User: The target is a gp53-like domain-containing protein from the Enterobacter cloacae complex, possibly a single domain of it.

Target sequence: MSYQGYGSNWVKTVGGLIIQKGSLGFGIGSNLSSATFPVAFASGAVVNLTWSDVTPGGATPETARSYGIVVGTQTRTGFQAWMSGNGGFNLSYIAVGY

Starting minibinder: QSFLEGFEMVLKHEKKEFKKMGISKKEAREIIEEPRDFPVKNLGFSKKTGDQMMEKFEKVFNQ

A model of the two together, with the target as the first chain:
């Protein structure tokens, strides 16, 4: 078995496959946030976003937001994401590529 | 695109690279299984997702 490398948030095989994870935080009053991949892809990636801190209870529940990757911002090294609302939440991502 | 679709696309690329390197299908399986185990243990993937990754491996590498 041969990895080319790995870390807590990434793995890379000898064949060039890279799988990575990370998160983006949206500050209060902000709809935009940026992510930098732990390891640059050689070609590109498919990125999947998840809203990881949905808050269904409490005085002001937050269970319905739109989010996605901002068109034209994904590169071999990262991407920008947008989330509706007034910030204060996080998105998680998983990226797979080579 | 879903994670599994992206993974399958990358597997097609890796199949070509493994052929260039003289890596057998048996060796390729071992190489791919270790990344599957790593995401389950370290990246929060479900066991079901890991199993689905290996289904994609068998699909790609049996063609």
């Amino acid at each position: 078995m041969s990895y080319q490398g790995y870390g807590s948030n990434w793995v890379k095989t000898v064949g060039g496959l890279i799988i990575q994870k990370g998160s983006l935080g949206f500050g209060i009053g902000s709809n935009l946030s940026s992510a930098t991949f732990p390891v640059a892809f050689a070609s590109g990636a498919v990125v999947n976003l998840t809203w990881s801190d949905v808050t269904p209870g409490g005085a002001t529940p937050e269970t319905a937001r739109s989010y996605g990757i901002v068109v034209g911002t994904q590169t071999r090294t990262g991407f920008q994401a947008w989330m509706s609302g007034n910030g204060g939440f996080n998105l998680s991502y998983i990226a797979v590529g080579y | 695109q879903s994670f599994l679709e992206g993974f399958e696309m990358v597997l097609k690329h890796e199949k070509k690279e493994f052929k260039k390197m003289g890596i057998s299908k048996k060796e390729a399986r071992e190489i791919i299984e270790e990344p599957r185990d790593f995401p389950v243990k370290n990246l929060g993937f479900s066991k079901k997702t890991g199993d689905q990754m290996m289904e994609k491996f068998e699909k790609v590498f049996n063609q």

How does the binder sit?

Model: It lays two helices against the target's strands and loops. On the first, F3, F7 and V10 cover a nonpolar patch that includes target L17, I19 and V96, while E14 hydrogen-bonds around the target's V14–G15 loop. On the second, F38 meets target Y6, W10 and V11. All structures and outcomes here come from computation, not measurement, and real binding may differ.

User: Binder Q1 has no steady contact with the target. Is Q1M predicted to weaken or strengthen the association?

Model: The prediction is that it strengthens it. Binder M1 rests on target V46, and its backbone hydrogen-bonds to target N48. A flexible, nonpolar side chain probably helps anchor the end of the chain. This design becomes the reference.

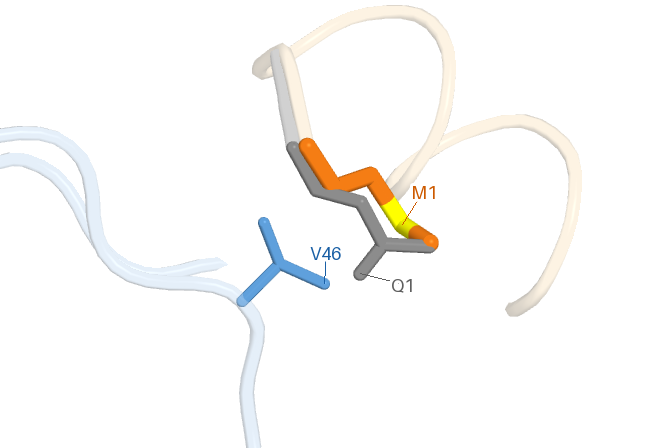
Binder Q1M beside target V46, with the old side chain gray, the new one orange and target residues blue. Throughout, dashed lines are the polar contacts of just the one model drawn; the text goes by what most predictions agree on, which may be fewer bonds.

User: How does M1L, replacing that methionine on target V46 and N48, alter recognition?

Model: Predicted recognition worsens. Binder L1 finds no steady contact, and binder F3 loses target I19 and its backbone hydrogen bond to N48. Shorter, branched leucine may lack methionine's reach. M1 stays.

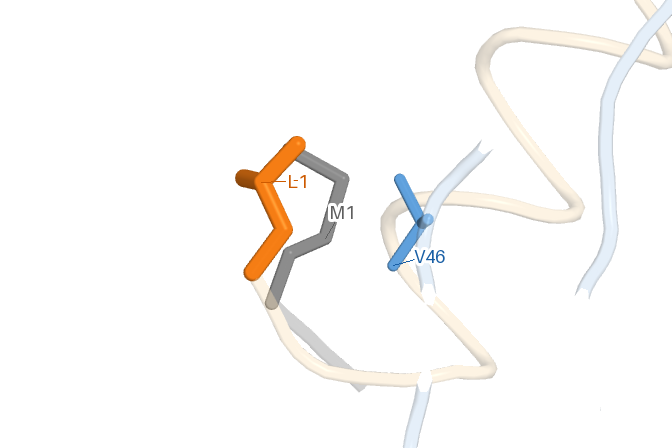
Binder M1L beside target V46.

User: Binder E14 hydrogen-bonds to target T13 and the L17 backbone, and lies against G15 and L17. Would E14R outcompete the reference?

Model: No, it is predicted to lose badly, with no reliable placement on the target. A carboxylate can accept hydrogen bonds from a hydroxyl and backbone amides, which arginine, a long, positive donor, is unlikely to replicate.

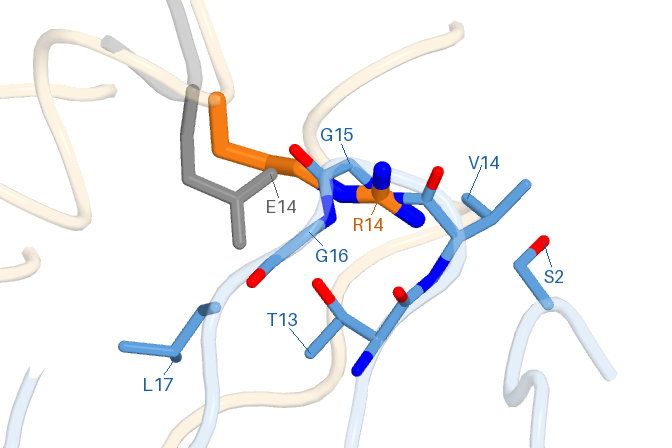
Binder E14R, overlaid on the reference pose, near target T13, G15, G16 and L17.

User: In the second helix, binder P35 touches target Y3, V11, T13 and L17. Does P35N weaken or strengthen the association?

Model: It weakens it greatly in the model. Binder N35 keeps only target T13. A polar amide probably fits poorly in the tight space beside target V11 and L17, so the proline stays.

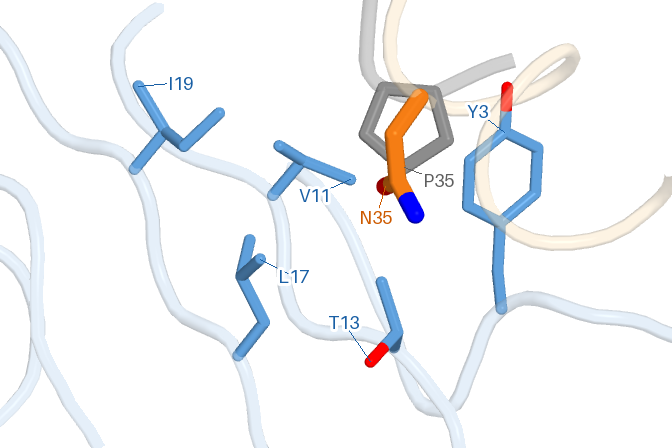
Binder P35N among target Y3, V11, T13, L17 and I19.

User: Next door, binder E34 leans on target Y3. How does E34F alter recognition?

Model: Recognition is predicted to improve. Binder F34 lies across target Q4, Y6 and V11, where a broad ring likely buries more nonpolar surface. Elsewhere, binder H13 gains a hydrogen bond to the target G15 backbone, and binder I31 moves from target S2 to Y3. Binder P35 leaves target Y3, and binder N42 loses its backbone hydrogen bond to target K21. Q1M/E34F is now the reference.

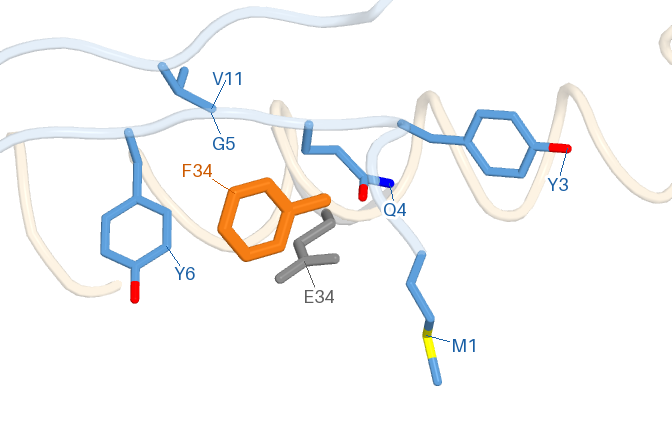
Binder E34F near target Y3, Q4, Y6 and V11.

User: Would F34V, replacing the ring on target Q4, Y6 and V11, outcompete the reference?

Model: No, it is expected to lose by a wide margin, and the model cannot place it with confidence. Valine is probably too short to span that surface, and its branching near the backbone is less favorable in a helix.

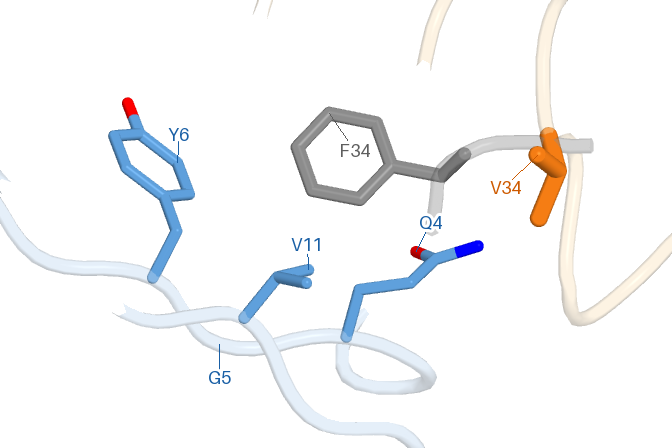
Binder F34V, overlaid on the reference pose, near target Q4, Y6 and V11.

User: Does F34R, at that same site, weaken or strengthen the association?

Model: It is predicted to weaken it, though less than valine does. Binder R34 touches only target Q4. The hydrogen bond from binder H13 to target G15 disappears, as does the contact between binder P35 and target L17. Arginine seems to offer reach without the ring's nonpolar face. F34 stays.

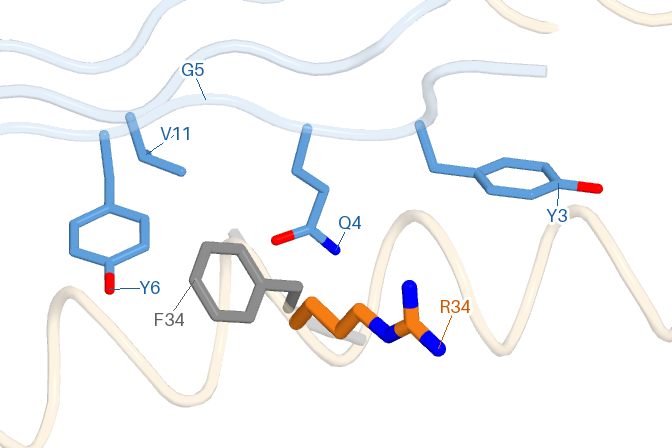
Binder F34R near target Q4, Y6 and V11.

User: Binder M21, in the first helix, rests on target V14. How does M21W alter recognition?

Model: Predicted recognition worsens sharply. Binder W21 still touches target V14, but binder H13 and E14 lose their hydrogen bonds to the backbone of target G15 and G16, respectively. The bulky indole may nudge the helix out of line with this loop.

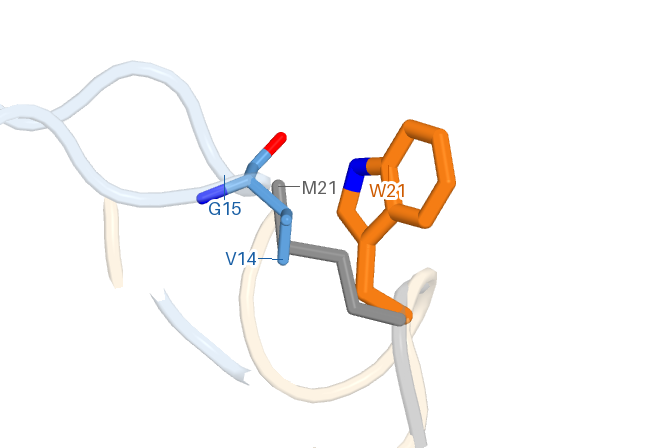
Binder M21W near target V14 and G15, with the old binder overlaid on the new pose.

User: Binder E17 lies against target G15. Would E17K outcompete the reference?

Model: No, it is predicted to fall far behind, with no dependable binding arrangement. That modest contact does not explain so large a loss. Reversing the charge might disturb the binder's own helix or its approach to the loop.

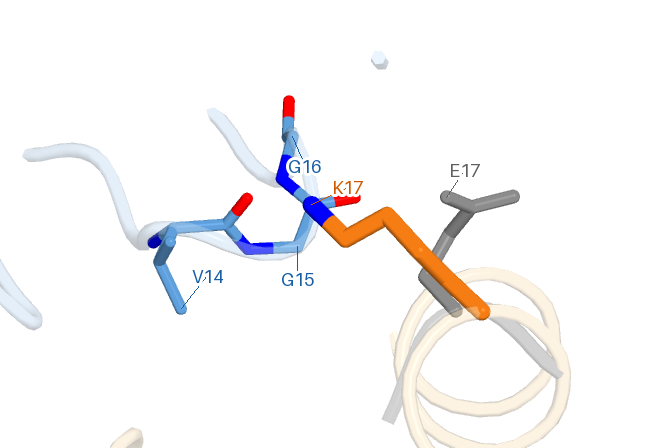
Binder E17K, overlaid on the reference pose, near target V14, G15 and G16.

User: Binder L43, in the second helix, touches target N9 and K21. Does L43Y weaken or strengthen the association?

Model: It weakens it considerably in the prediction. Binder Y43 keeps only target K21, and the whole binder shifts. Binder M1 lets go of target V46 and N48, binder F3 moves onto them from target I19, and binder I31 picks up target V14. The ring may be too large to fit here without displacing the helices.

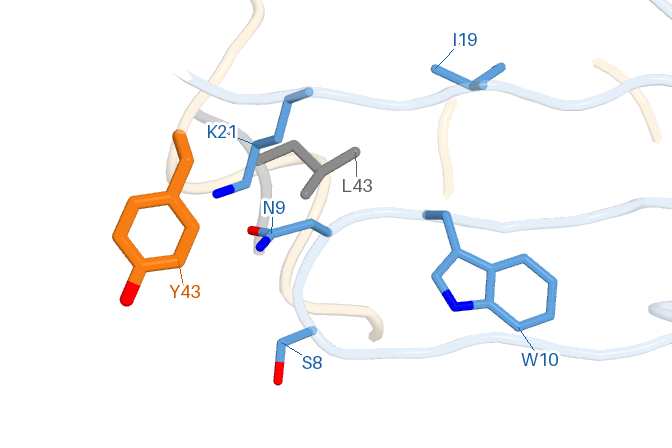
Binder L43Y near target N9, I19 and K21.

User: Binder V10 nestles among target L17, V96, G97 and Y98. How does V10L alter recognition?

Model: Modelled recognition becomes much worse. Binder L10 touches the same residues, but the binder is displaced: its M1 loses target V46 and N48, and its F3 trades target I19 for V46, V47 and N48. The hollow probably has no room for the extra carbon.

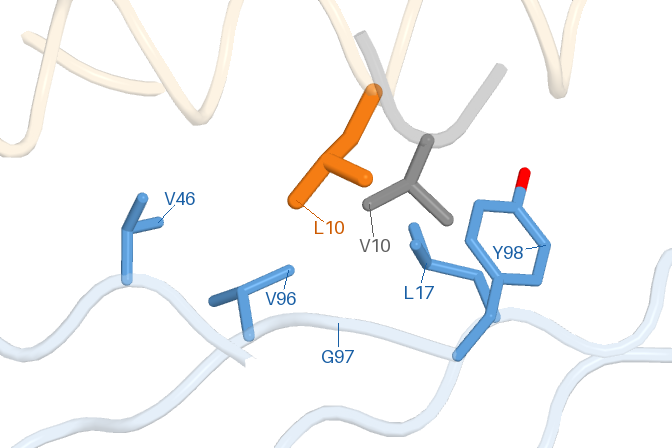
Binder V10L among target L17, V96, G97 and Y98.

User: Binder H13 rests on target Y98 and hydrogen-bonds to the G15 backbone. Would H13M outcompete the reference?

Model: No, it is expected to lose heavily, and no convincing placement emerges. Histidine offers both a flat ring and a hydrogen-bond donor, and methionine's lack of either is a likely cause.

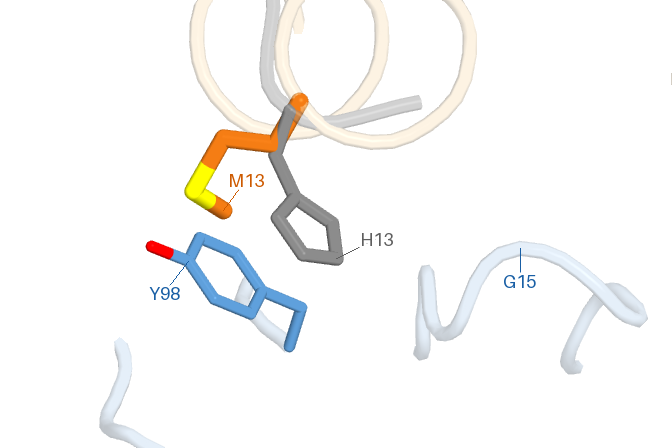
Binder H13M, overlaid on the reference pose, near target G15 and Y98.

User: Back at binder V10, among target L17, V96, G97 and Y98, does V10A weaken or strengthen the association?

Model: It is predicted to weaken it, though less severely than leucine. Binder A10 reaches only target L17 and G97. Binder L11 picks up target L17, but binder M1 and H13 lose their hydrogen bonds to the target, and binder F34 leaves target Q4. Alanine seems to underfill a hollow that leucine overfills, so V10 stays.

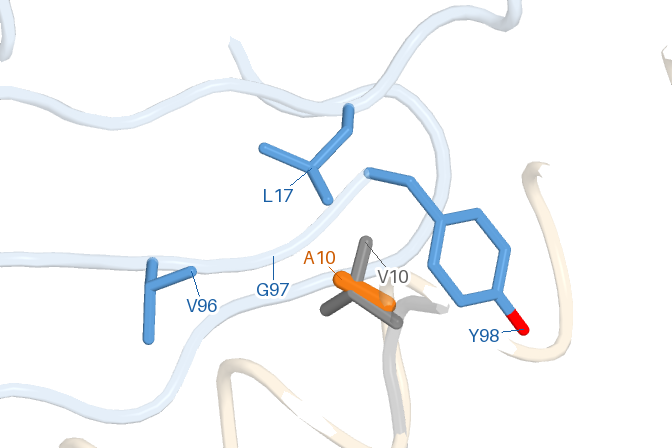
Binder V10A among target L17, V96, G97 and Y98.

User: In the current reference, binder P35 touches target V11, T13 and L17. How does P35A alter recognition?

Model: Predicted recognition improves. Binder A35 only grazes target V11, T13, L17 and I19, so direct contact does not explain the gain. Alanine may allow a more regular helix than proline while staying small and nonpolar, unlike asparagine. Q1M/E34F/P35A becomes the reference.

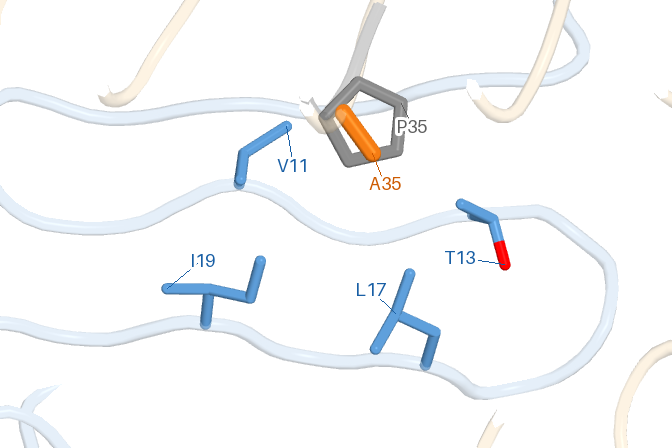
Binder P35A among target V11, T13, L17 and I19.

User: Binder P39, a turn further along, sits on target V11 and I19. Would P39K outcompete the reference?

Model: No, it is predicted to do far worse, and its position on the target is uncertain. A long, charged side chain probably cannot be accommodated against these nonpolar residues. The proline may also shape the helix here.

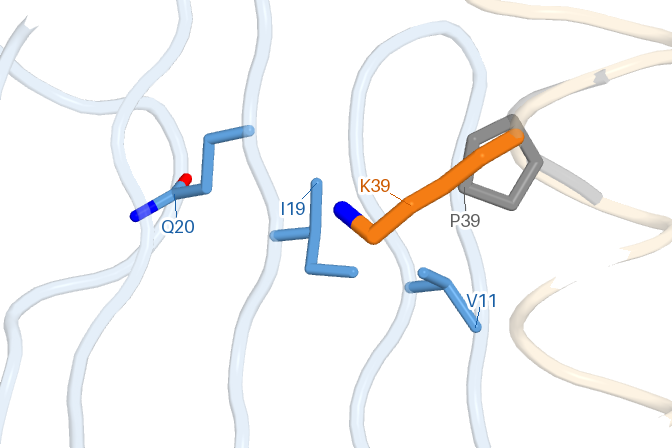
Binder P39K, overlaid on the reference pose, near target V11, I19 and Q20.

User: Binder E14 now hydrogen-bonds to target T13 and the backbone of G16 and L17, while touching G15 and L17. Does E14D weaken or strengthen the association?

Model: It does neither appreciably in the model. Binder D14 keeps all of these except the hydrogen bond to target G16. Taken with the arginine result, this suggests that the carboxylate matters more than its exact reach. The reference keeps E14.

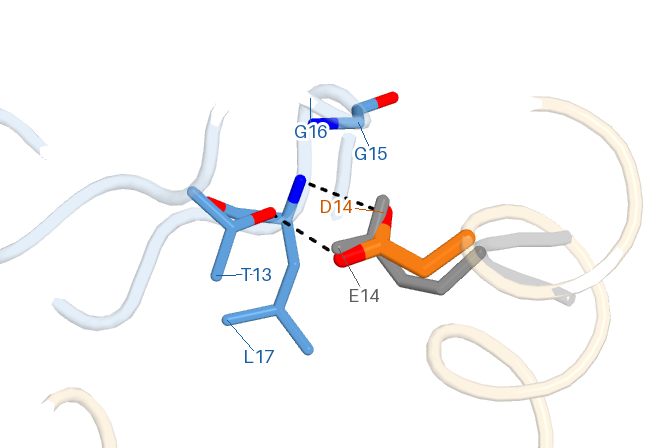
Binder E14D near target T13, G15, G16 and L17.

User: Which design is best overall?

Model: It is Q1M/E34F/P35A, which is predicted to be far better than the starting design and has a confidently modelled interface.

Final sequence: MSFLEGFEMVLKHEKKEFKKMGISKKEAREIIEFARDFPVKNLGFSKKTGDQMMEKFEKVFNQ

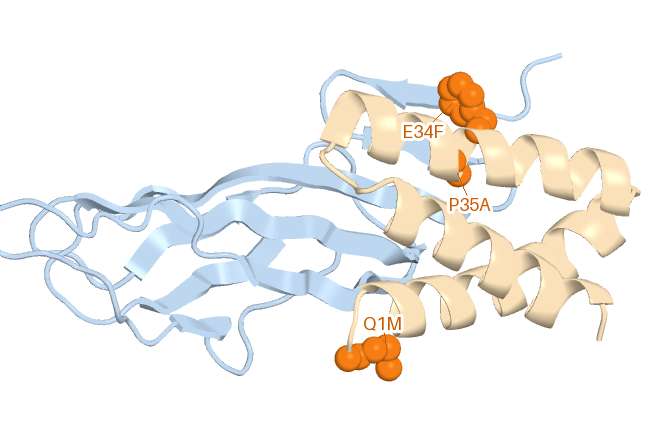
The final complex, with the target pale blue, the binder pale orange and the side chains that differ from the start as orange spheres.

User: What does this target want from a binder?

Model: The predictions favor closely fitted nonpolar side chains over the target's strands. Binder F3 and F7 cover the patch around target I19 and V96, F38 meets target Y6, W10 and V11, and F45 touches target I94, though none of these is varied here. Binder position 10 prefers valine to a larger or smaller residue. Methionine suits position 1, reaching target V46, and an aromatic ring suits position 34, over target Q4, Y6 and V11. Small side chains fit near target V11, with alanine at binder position 35 and proline at 39.

Around the target's V14–G15 loop, the predictions favor hydrogen-bonding partners for the backbone: histidine at binder position 13 and either glutamate or aspartate at 14, with E17 and M21 alongside.

They disfavor positive charge at binder positions 14, 17, 34 and 39, large rings at 21 and 43, and asparagine at 35. Being nonpolar is not enough either, as M1L, V10L, H13M and F34V suggest: the shape must also match the site.